# Substitutions in a nanobody against a TipAS antibiotic-recognition domain

The target was a bacterial TipAS antibiotic-recognition domain-containing protein.

Target sequence: MTLQDSASEYLEQCRQALTVEQTKSLAETKNWSHVDKTRTHIDWDVLYKELTPLIDSSFPASPEVQAIITRHYSIASRFYLPSQKAYIGMALFYRDNPDMKVFHNAYHPKMVDFLSEAIFYYASRNL

Starting nanobody, numbered sequentially: QGQLVESGGGLVQPGGSLRLSCADAGDTSDVVELAWYRQAPGKERELVARILSDGSTNYADFVKGRFTISRDNAKSTLYLQMNSLKPEDTAMYYCARINLGPNHTFYWGQGTRVTVSA

Predicted complex (target, then binder):
């Protein structure tokens, strides 16, 4: 099962889970004031640079890619602990939001599509 | 959110120089990245240069060696020094401020036009 093949009702539940969990976390944590945002952004930058050379040579489900996504989830968890649906919702937000597409694809033209499928696989198996 | 204002664009001959400025009047305490993007007619917005809050910089491959991104934190101003301009650099140039969340939040300026023509 891939993100592309998933039922639209399930994906909408994932978008809603993202919204609910982020809204709750923002309210409870004074807009994520507990997060070292500079360090988090740098850690994601390093991770995306590591992912970049794998995009043309590996699959989203491969062990090497999935090890990188484990780290992506760990970084996201600094804000709040995303549920399975919320983390898939994050993948959908990356794929569907023009700013997220522009940001991620600056690393590699296929980054946002590859990353969103990798997140979907990770969340489905581990969360 | 519309608090970023670009200036310094204009018409210039190939080989010329321009310095773009971006004034950010908003609260910048949570900023993790400042960047310049550009958009030519009929094309997607693309990264030109970025500066992270630790001072590190990245440049798009097409820019290497010709443009320099910098910031003045005291003035809340981001700069792009553009040298050796080419006709293919013709585009609307946008500054961006990125605040970090689990999803990034972008704030864009209105853009400043750069035209490079013989």

All structures and binding effects described here are computed predictions, not measurements.

Step 1. D54M replaced the binder's CDR2 residue Asp54, which lay against target Ile42. When it was modeled, the complex was destabilized, and the starting design remained the running best. Met54 touched target Thr38 as well as Ile42, while binder Leu52 lost contact with target Asp45. The added hydrophobic contact apparently did not make up for removing the aspartate.

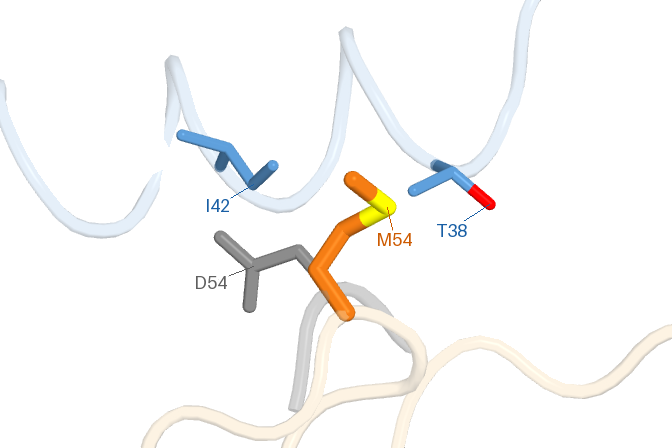
D54M is shown with the old side chain in gray, the new in orange, and target Thr38 and Ile42 in blue. Dashes in these pictures mark polar contacts in a single prediction; a bond that most other predictions lack is treated as absent in the text.

Step 2. R50V replaced CDR2 Arg50, which formed a salt bridge with target Asp45 and a hydrogen bond with Tyr107, close to the like-charged Lys49. Compared with the running best, it gave far looser predicted binding. No reliable pose emerged, plausibly because short, nonpolar valine can supply neither interaction.

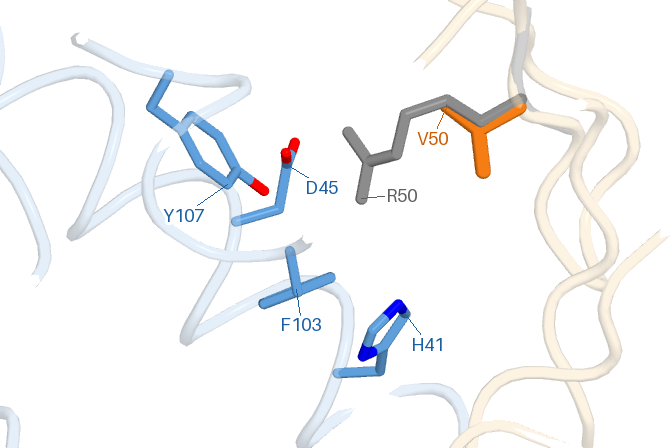
R50V is overlaid on the earlier pose, with target His41, Asp45, Phe103 and Tyr107.

Step 3. R50E/N58D/I98F changed Arg50, the partner of target Asp45; CDR2 Asn58, which grazed target Asp45 and Lys49; and CDR3 Ile98, which contacted target Phe103. With the running best as the baseline, predicted affinity fell sharply. The binder could not be placed with confidence. Two new carboxylates near Asp45 may have been repelled, though the individual effects were not separated.

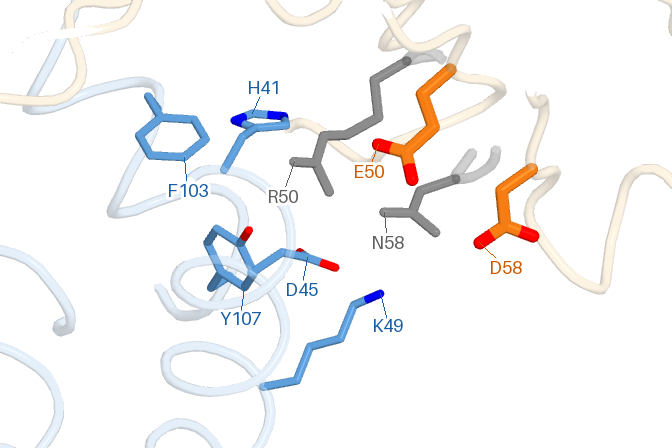
R50E and N58D are shown with target His41, Asp45, Lys49, Phe103 and Tyr107.

Step 4. L52D replaced CDR2 Leu52, which rested on the target helix at His41, Ile42 and Asp45. The modeled complex was strongly destabilized. No dependable pose was found; aspartate probably sacrificed nonpolar packing while bringing a like charge next to Asp45.

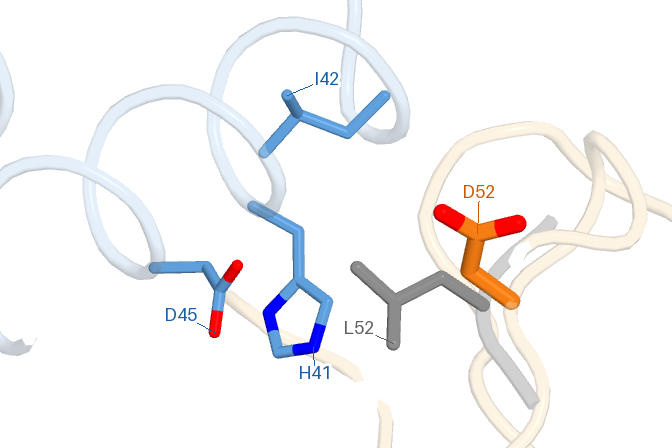
L52D is overlaid on the earlier pose, with target His41, Ile42 and Asp45.

Step 5. N103L replaced CDR3 Asn103, which touched target Phe93. It produced tighter predicted binding than the running best and was carried forward. Leu103 contacted target Met90, Phe93 and Tyr94, a largely hydrophobic patch that likely suited leucine better than a polar amide.

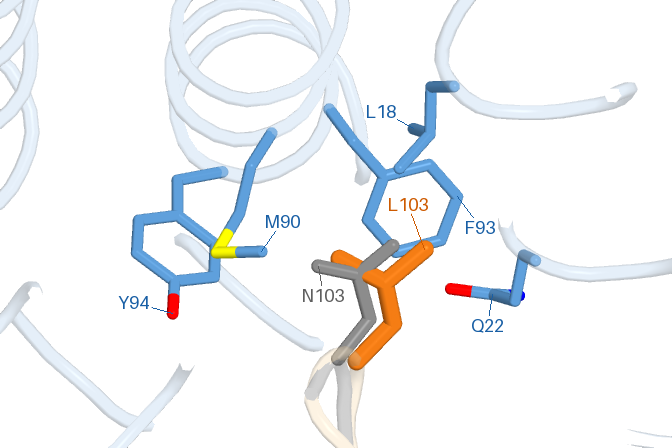
N103L is shown with target Leu18, Gln22, Met90, Phe93 and Tyr94.

Step 6. V32D/I98L/L100T altered CDR1 Val32, which touched target Lys37 and His41; Ile98, which met target Phe103; and CDR3 Leu100, which sat among target Lys37, Thr40, His41, Trp44 and Phe79. Predicted affinity dropped far below that of the running best. The pose was uncertain. Making two hydrophobic contact residues polar was a plausible cause, but no single substitution could be blamed.

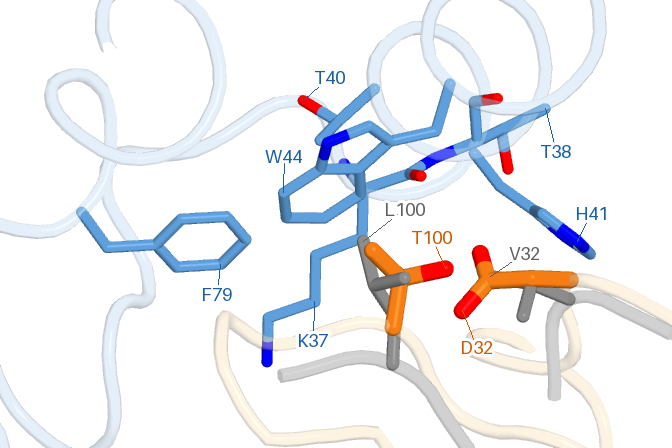
L100T and V32D are shown with target Lys37, Thr38, Thr40, His41, Trp44 and Phe79.

Step 7. S53H replaced CDR2 Ser53, which was hydrogen-bonded to target Thr38. When it was modeled, the complex was greatly destabilized. His53 still touched Thr38, and binder Pro102 gained contact with target Met90, but the hydrogen bond was gone. The bulkier ring may have been unable to match serine's bonding geometry.

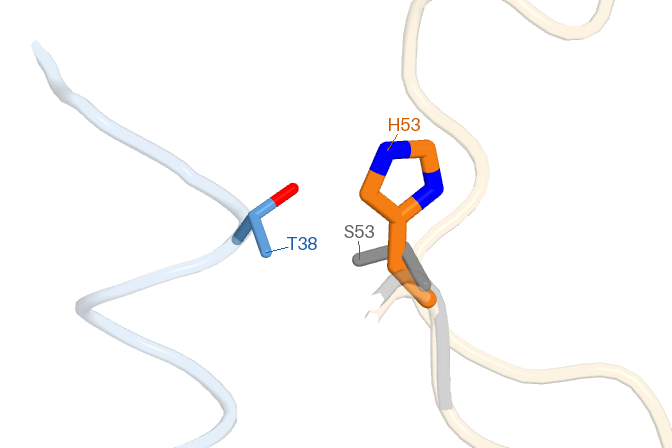
S53H is shown beside target Thr38.

Step 8. R50F/P102N/L103D changed Arg50, bonded to target Asp45 and Tyr107; CDR3 Pro102, against target Trp32, Phe79 and Tyr80; and Leu103, against target Met90, Phe93 and Tyr94. Predicted binding was much looser than for the running best. No convincing pose remained. Losing the salt bridge and placing a charge on a hydrophobic patch could both have contributed.

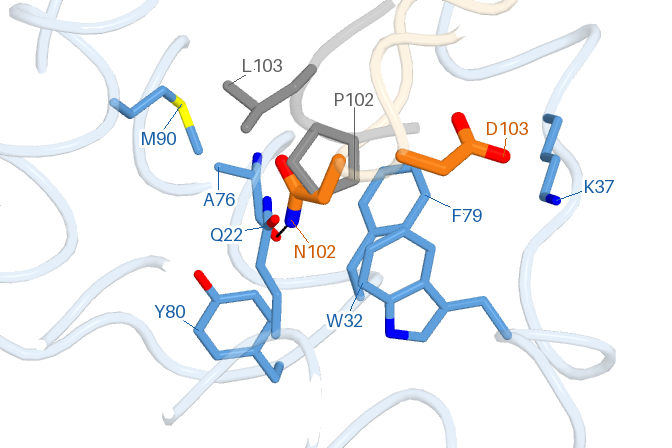
P102N and L103D are shown with target Gln22, Trp32, Lys37, Ala76, Phe79, Tyr80 and Met90.

Step 9. D54L replaced Asp54, the neighbor of target Ile42. Relative to the running best, it greatly lowered predicted affinity. Leu54 touched target Thr38 and Ile42, and binder Pro102 reached target Met90, while binder Ile98 lost target Phe103. These contacts did not explain so large a drop, but together with step 1 the result suggested that larger hydrophobic residues fit poorly here.

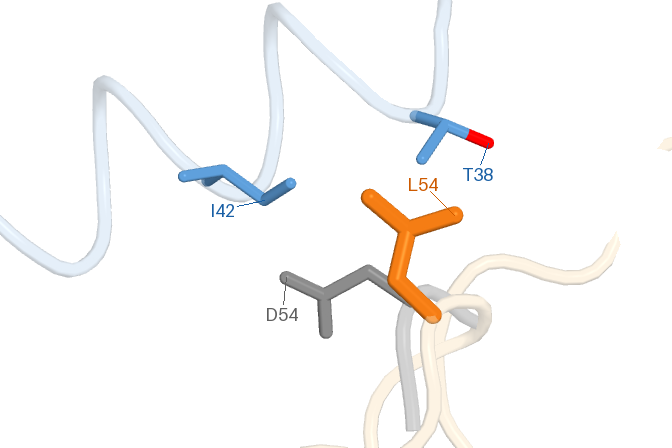
D54L is shown beside target Thr38 and Ile42.

Step 10. E33P replaced CDR1 Glu33, a hydrogen-bond partner of target His41. In the model, the complex was severely destabilized. Pro33 touched His41 without bonding to it, binder Val32 lost target Lys37 and His41, and the Arg50 salt bridge broke. Proline may have reshaped the loop, at a cost exceeding gains such as a hydrogen bond from the binder's Val31 backbone to target Thr38.

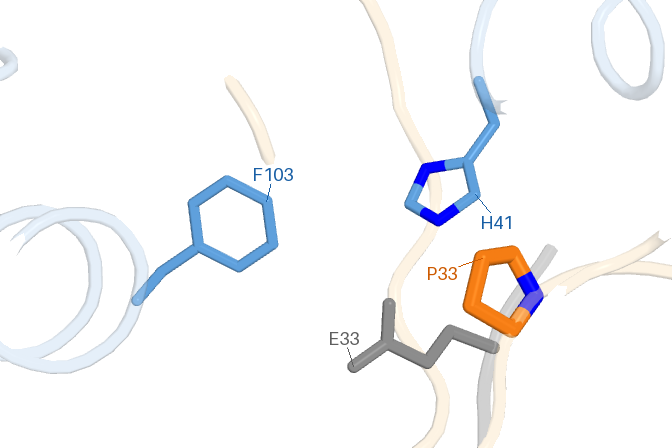
E33P is shown with target His41 and Phe103.

Step 11. R50Y replaced the arginine bonded to target Asp45 and Tyr107. Compared with the running best, it produced far looser predicted binding. Tyr50 hydrogen-bonded to Asp45, but the salt bridge and the Tyr107 bond were lost, as was a hydrogen bond from binder Asn58 to target Lys49. A neutral donor seemed a poor replacement for a positive charge.

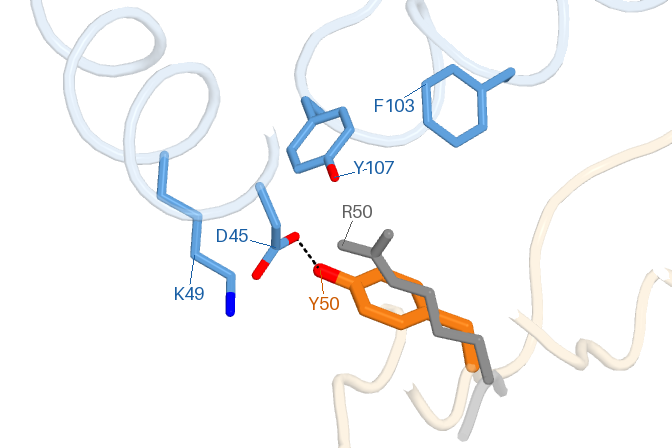
R50Y is shown with target Asp45, Lys49, Phe103 and Tyr107.

Step 12. P102F replaced Pro102, which lay against target Trp32, Phe79 and Tyr80. It raised predicted affinity above the running best and was retained alongside N103L. Phe102 kept those partners and added target Leu18, Gln22, Ala76, Pro82 and Met90. Filling this pocket more fully probably outweighed the contacts lost between binder Leu52 and target Asp45, and between binder Leu103 and target Tyr94.

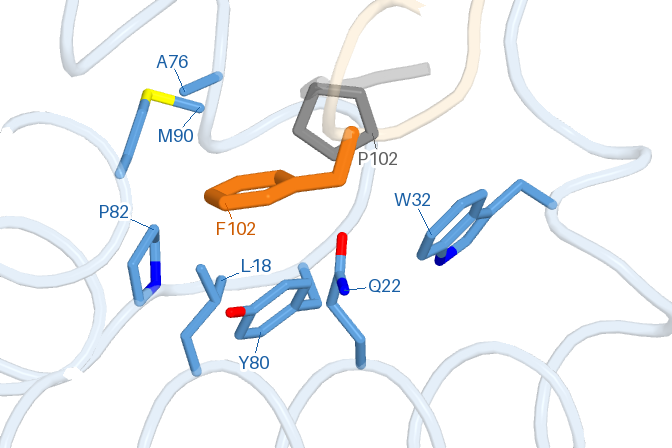
P102F is shown with target Leu18, Gln22, Trp32, Ala76, Tyr80, Pro82 and Met90.

Step 13. R50K/L100T/F102I changed Arg50, paired with target Asp45; Leu100, which spanned from target Lys37 to Trp44 and Phe79; and the pocket-filling Phe102. When these were modeled, the complex was destabilized. Lys50 kept the salt bridge and bonded to target Tyr107, but Thr100 touched only Lys37, and Ile102 missed target Leu18, Gln22 and Pro82. Reduced CDR3 packing was the likeliest cause, although it was not isolated.

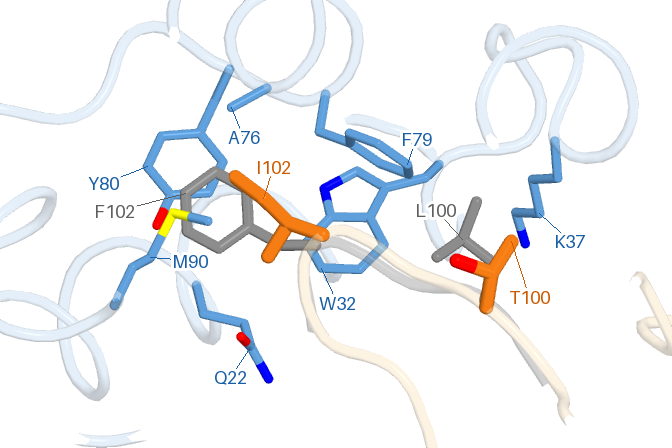
F102I and L100T are shown with target Gln22, Trp32, Lys37, Ala76, Phe79, Tyr80 and Met90.

Step 14. F102L changed only Phe102, in the pocket around target Trp32 and Phe79. Predicted binding was looser than for the running best. Leu102 lost target Leu18, Gln22 and Pro82, although binder Leu103 picked up Leu18. The smaller side chain apparently left part of the pocket unengaged.

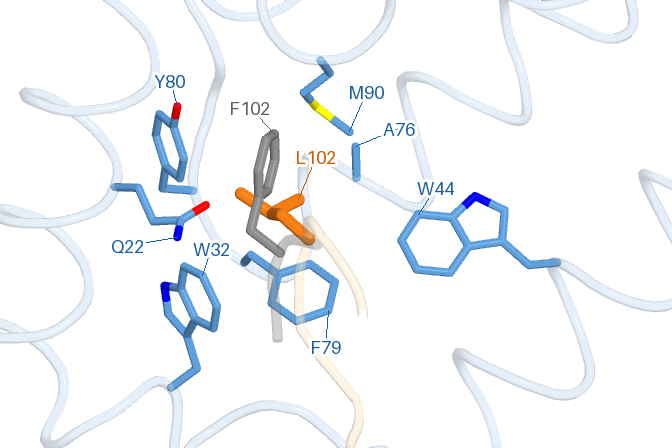
F102L is shown with target Gln22, Trp32, Trp44, Ala76, Phe79, Tyr80 and Met90.

Step 15. F102N exchanged the same pocket-filling ring for an amide. Predicted affinity stayed near baseline, and the running best kept Phe102. Asn102 contacted only target Gln22, Trp32 and Phe79, but hydrogen-bonded to Gln22, while binder His104 gained a hydrogen bond to target His41. These polar interactions may have offset the lost packing in a way leucine could not.

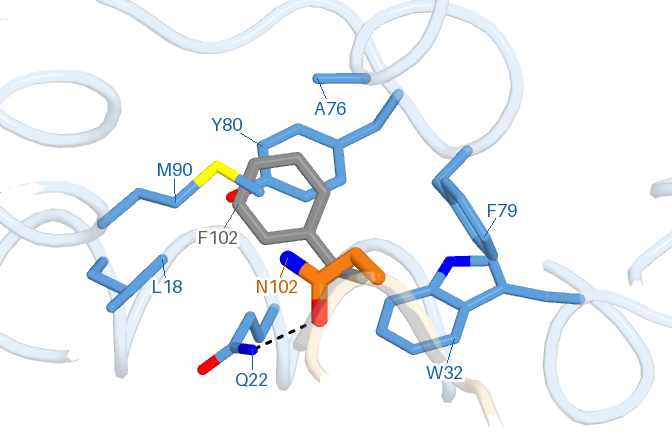
F102N is shown with target Leu18, Gln22, Trp32, Ala76, Phe79, Tyr80 and Met90.

Step 16. R50W/G101V/F102Y changed the salt-bridging Arg50; CDR3 Gly101, which brushed target Trp32 and Phe79; and Phe102 in its pocket. The modeled complex was strongly destabilized. The binder shifted, with Trp50 lying on target Phe103, Ala106 and Tyr107. Val101 contacted target Trp32, Trp44 and Phe79 and made a backbone hydrogen bond to Gln22, while Tyr102 touched only target Leu26 and Trp32. Losing both the salt bridge and much of the pocket packing probably contributed.

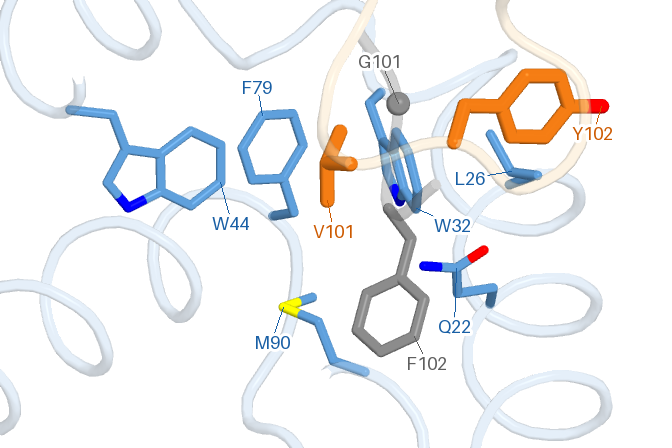
F102Y and G101V are shown with target Gln22, Leu26, Trp32, Trp44, Phe79 and Met90, with the old binder overlaid on the new pose.

Step 17. L34K/L52F/N99V changed Leu52, which by then lay only against target His41, and CDR1 Leu34 and CDR3 Asn99, neither in consistent contact with the target. The set gave tighter predicted binding than the running best and was kept. Phe52 covered target His41, Ile42 and Asp45, whereas Lys34 and Val99 made no lasting contact. Binder His104 gained a hydrogen bond to His41, and Arg50 no longer lay near target Lys49. Broader helix coverage may have helped, but indirect effects of the other substitutions could not be excluded.

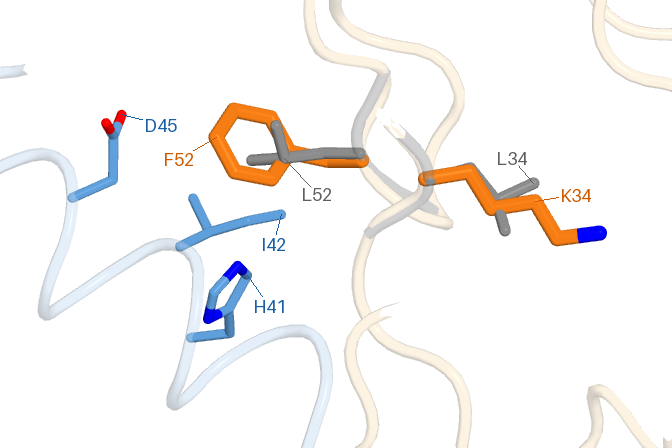
L52F and L34K are shown with target His41, Ile42 and Asp45.

The best design overall carried L34K/L52F/N99V/P102F/N103L. Its interface was modeled with confidence, and its predicted binding was far better than that of the starting design.

Final sequence: QGQLVESGGGLVQPGGSLRLSCADAGDTSDVVEKAWYRQAPGKERELVARIFSDGSTNYADFVKGRFTISRDNAKSTLYLQMNSLKPEDTAMYYCARIVLGFLHTFYWGQGTRVTVSA

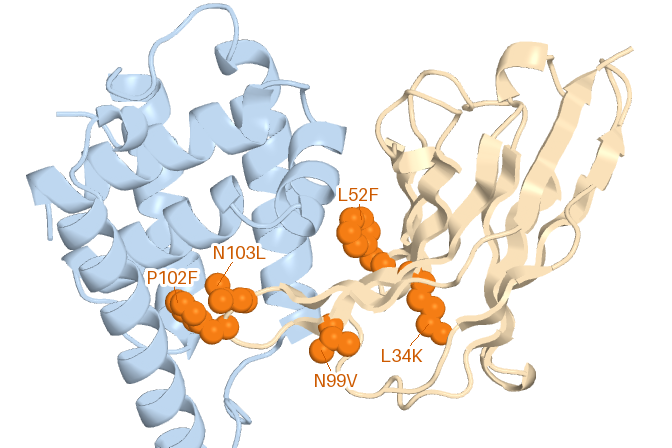
The final complex is shown with the target in pale blue, the binder in pale orange, and side chains that differ from the start as orange spheres.

Against this target, the predictions favored a largely hydrophobic CDR3: Leu100 beside target Trp44 and Phe79, Leu103 on target Met90 and Phe93, and Ile98 and Phe106 on target Phe103. At binder position 102 they favored pocket-filling phenylalanine, with asparagine about equal; both reached target Gln22. Along the target helix from Lys37 to Lys49, they favored Arg50 as a positive partner for Asp45, a nonpolar residue at 52, Glu33 bonded to target His41, and the small, polar Ser53 and Asp54.

The predictions disfavored uncharged replacements at binder position 50, aspartate at 52, histidine at 53, methionine or leucine at 54, proline at 33, and leucine in place of Phe102. Polar replacements at 32, 100 and 103 also fared poorly, although they were tested only in combinations.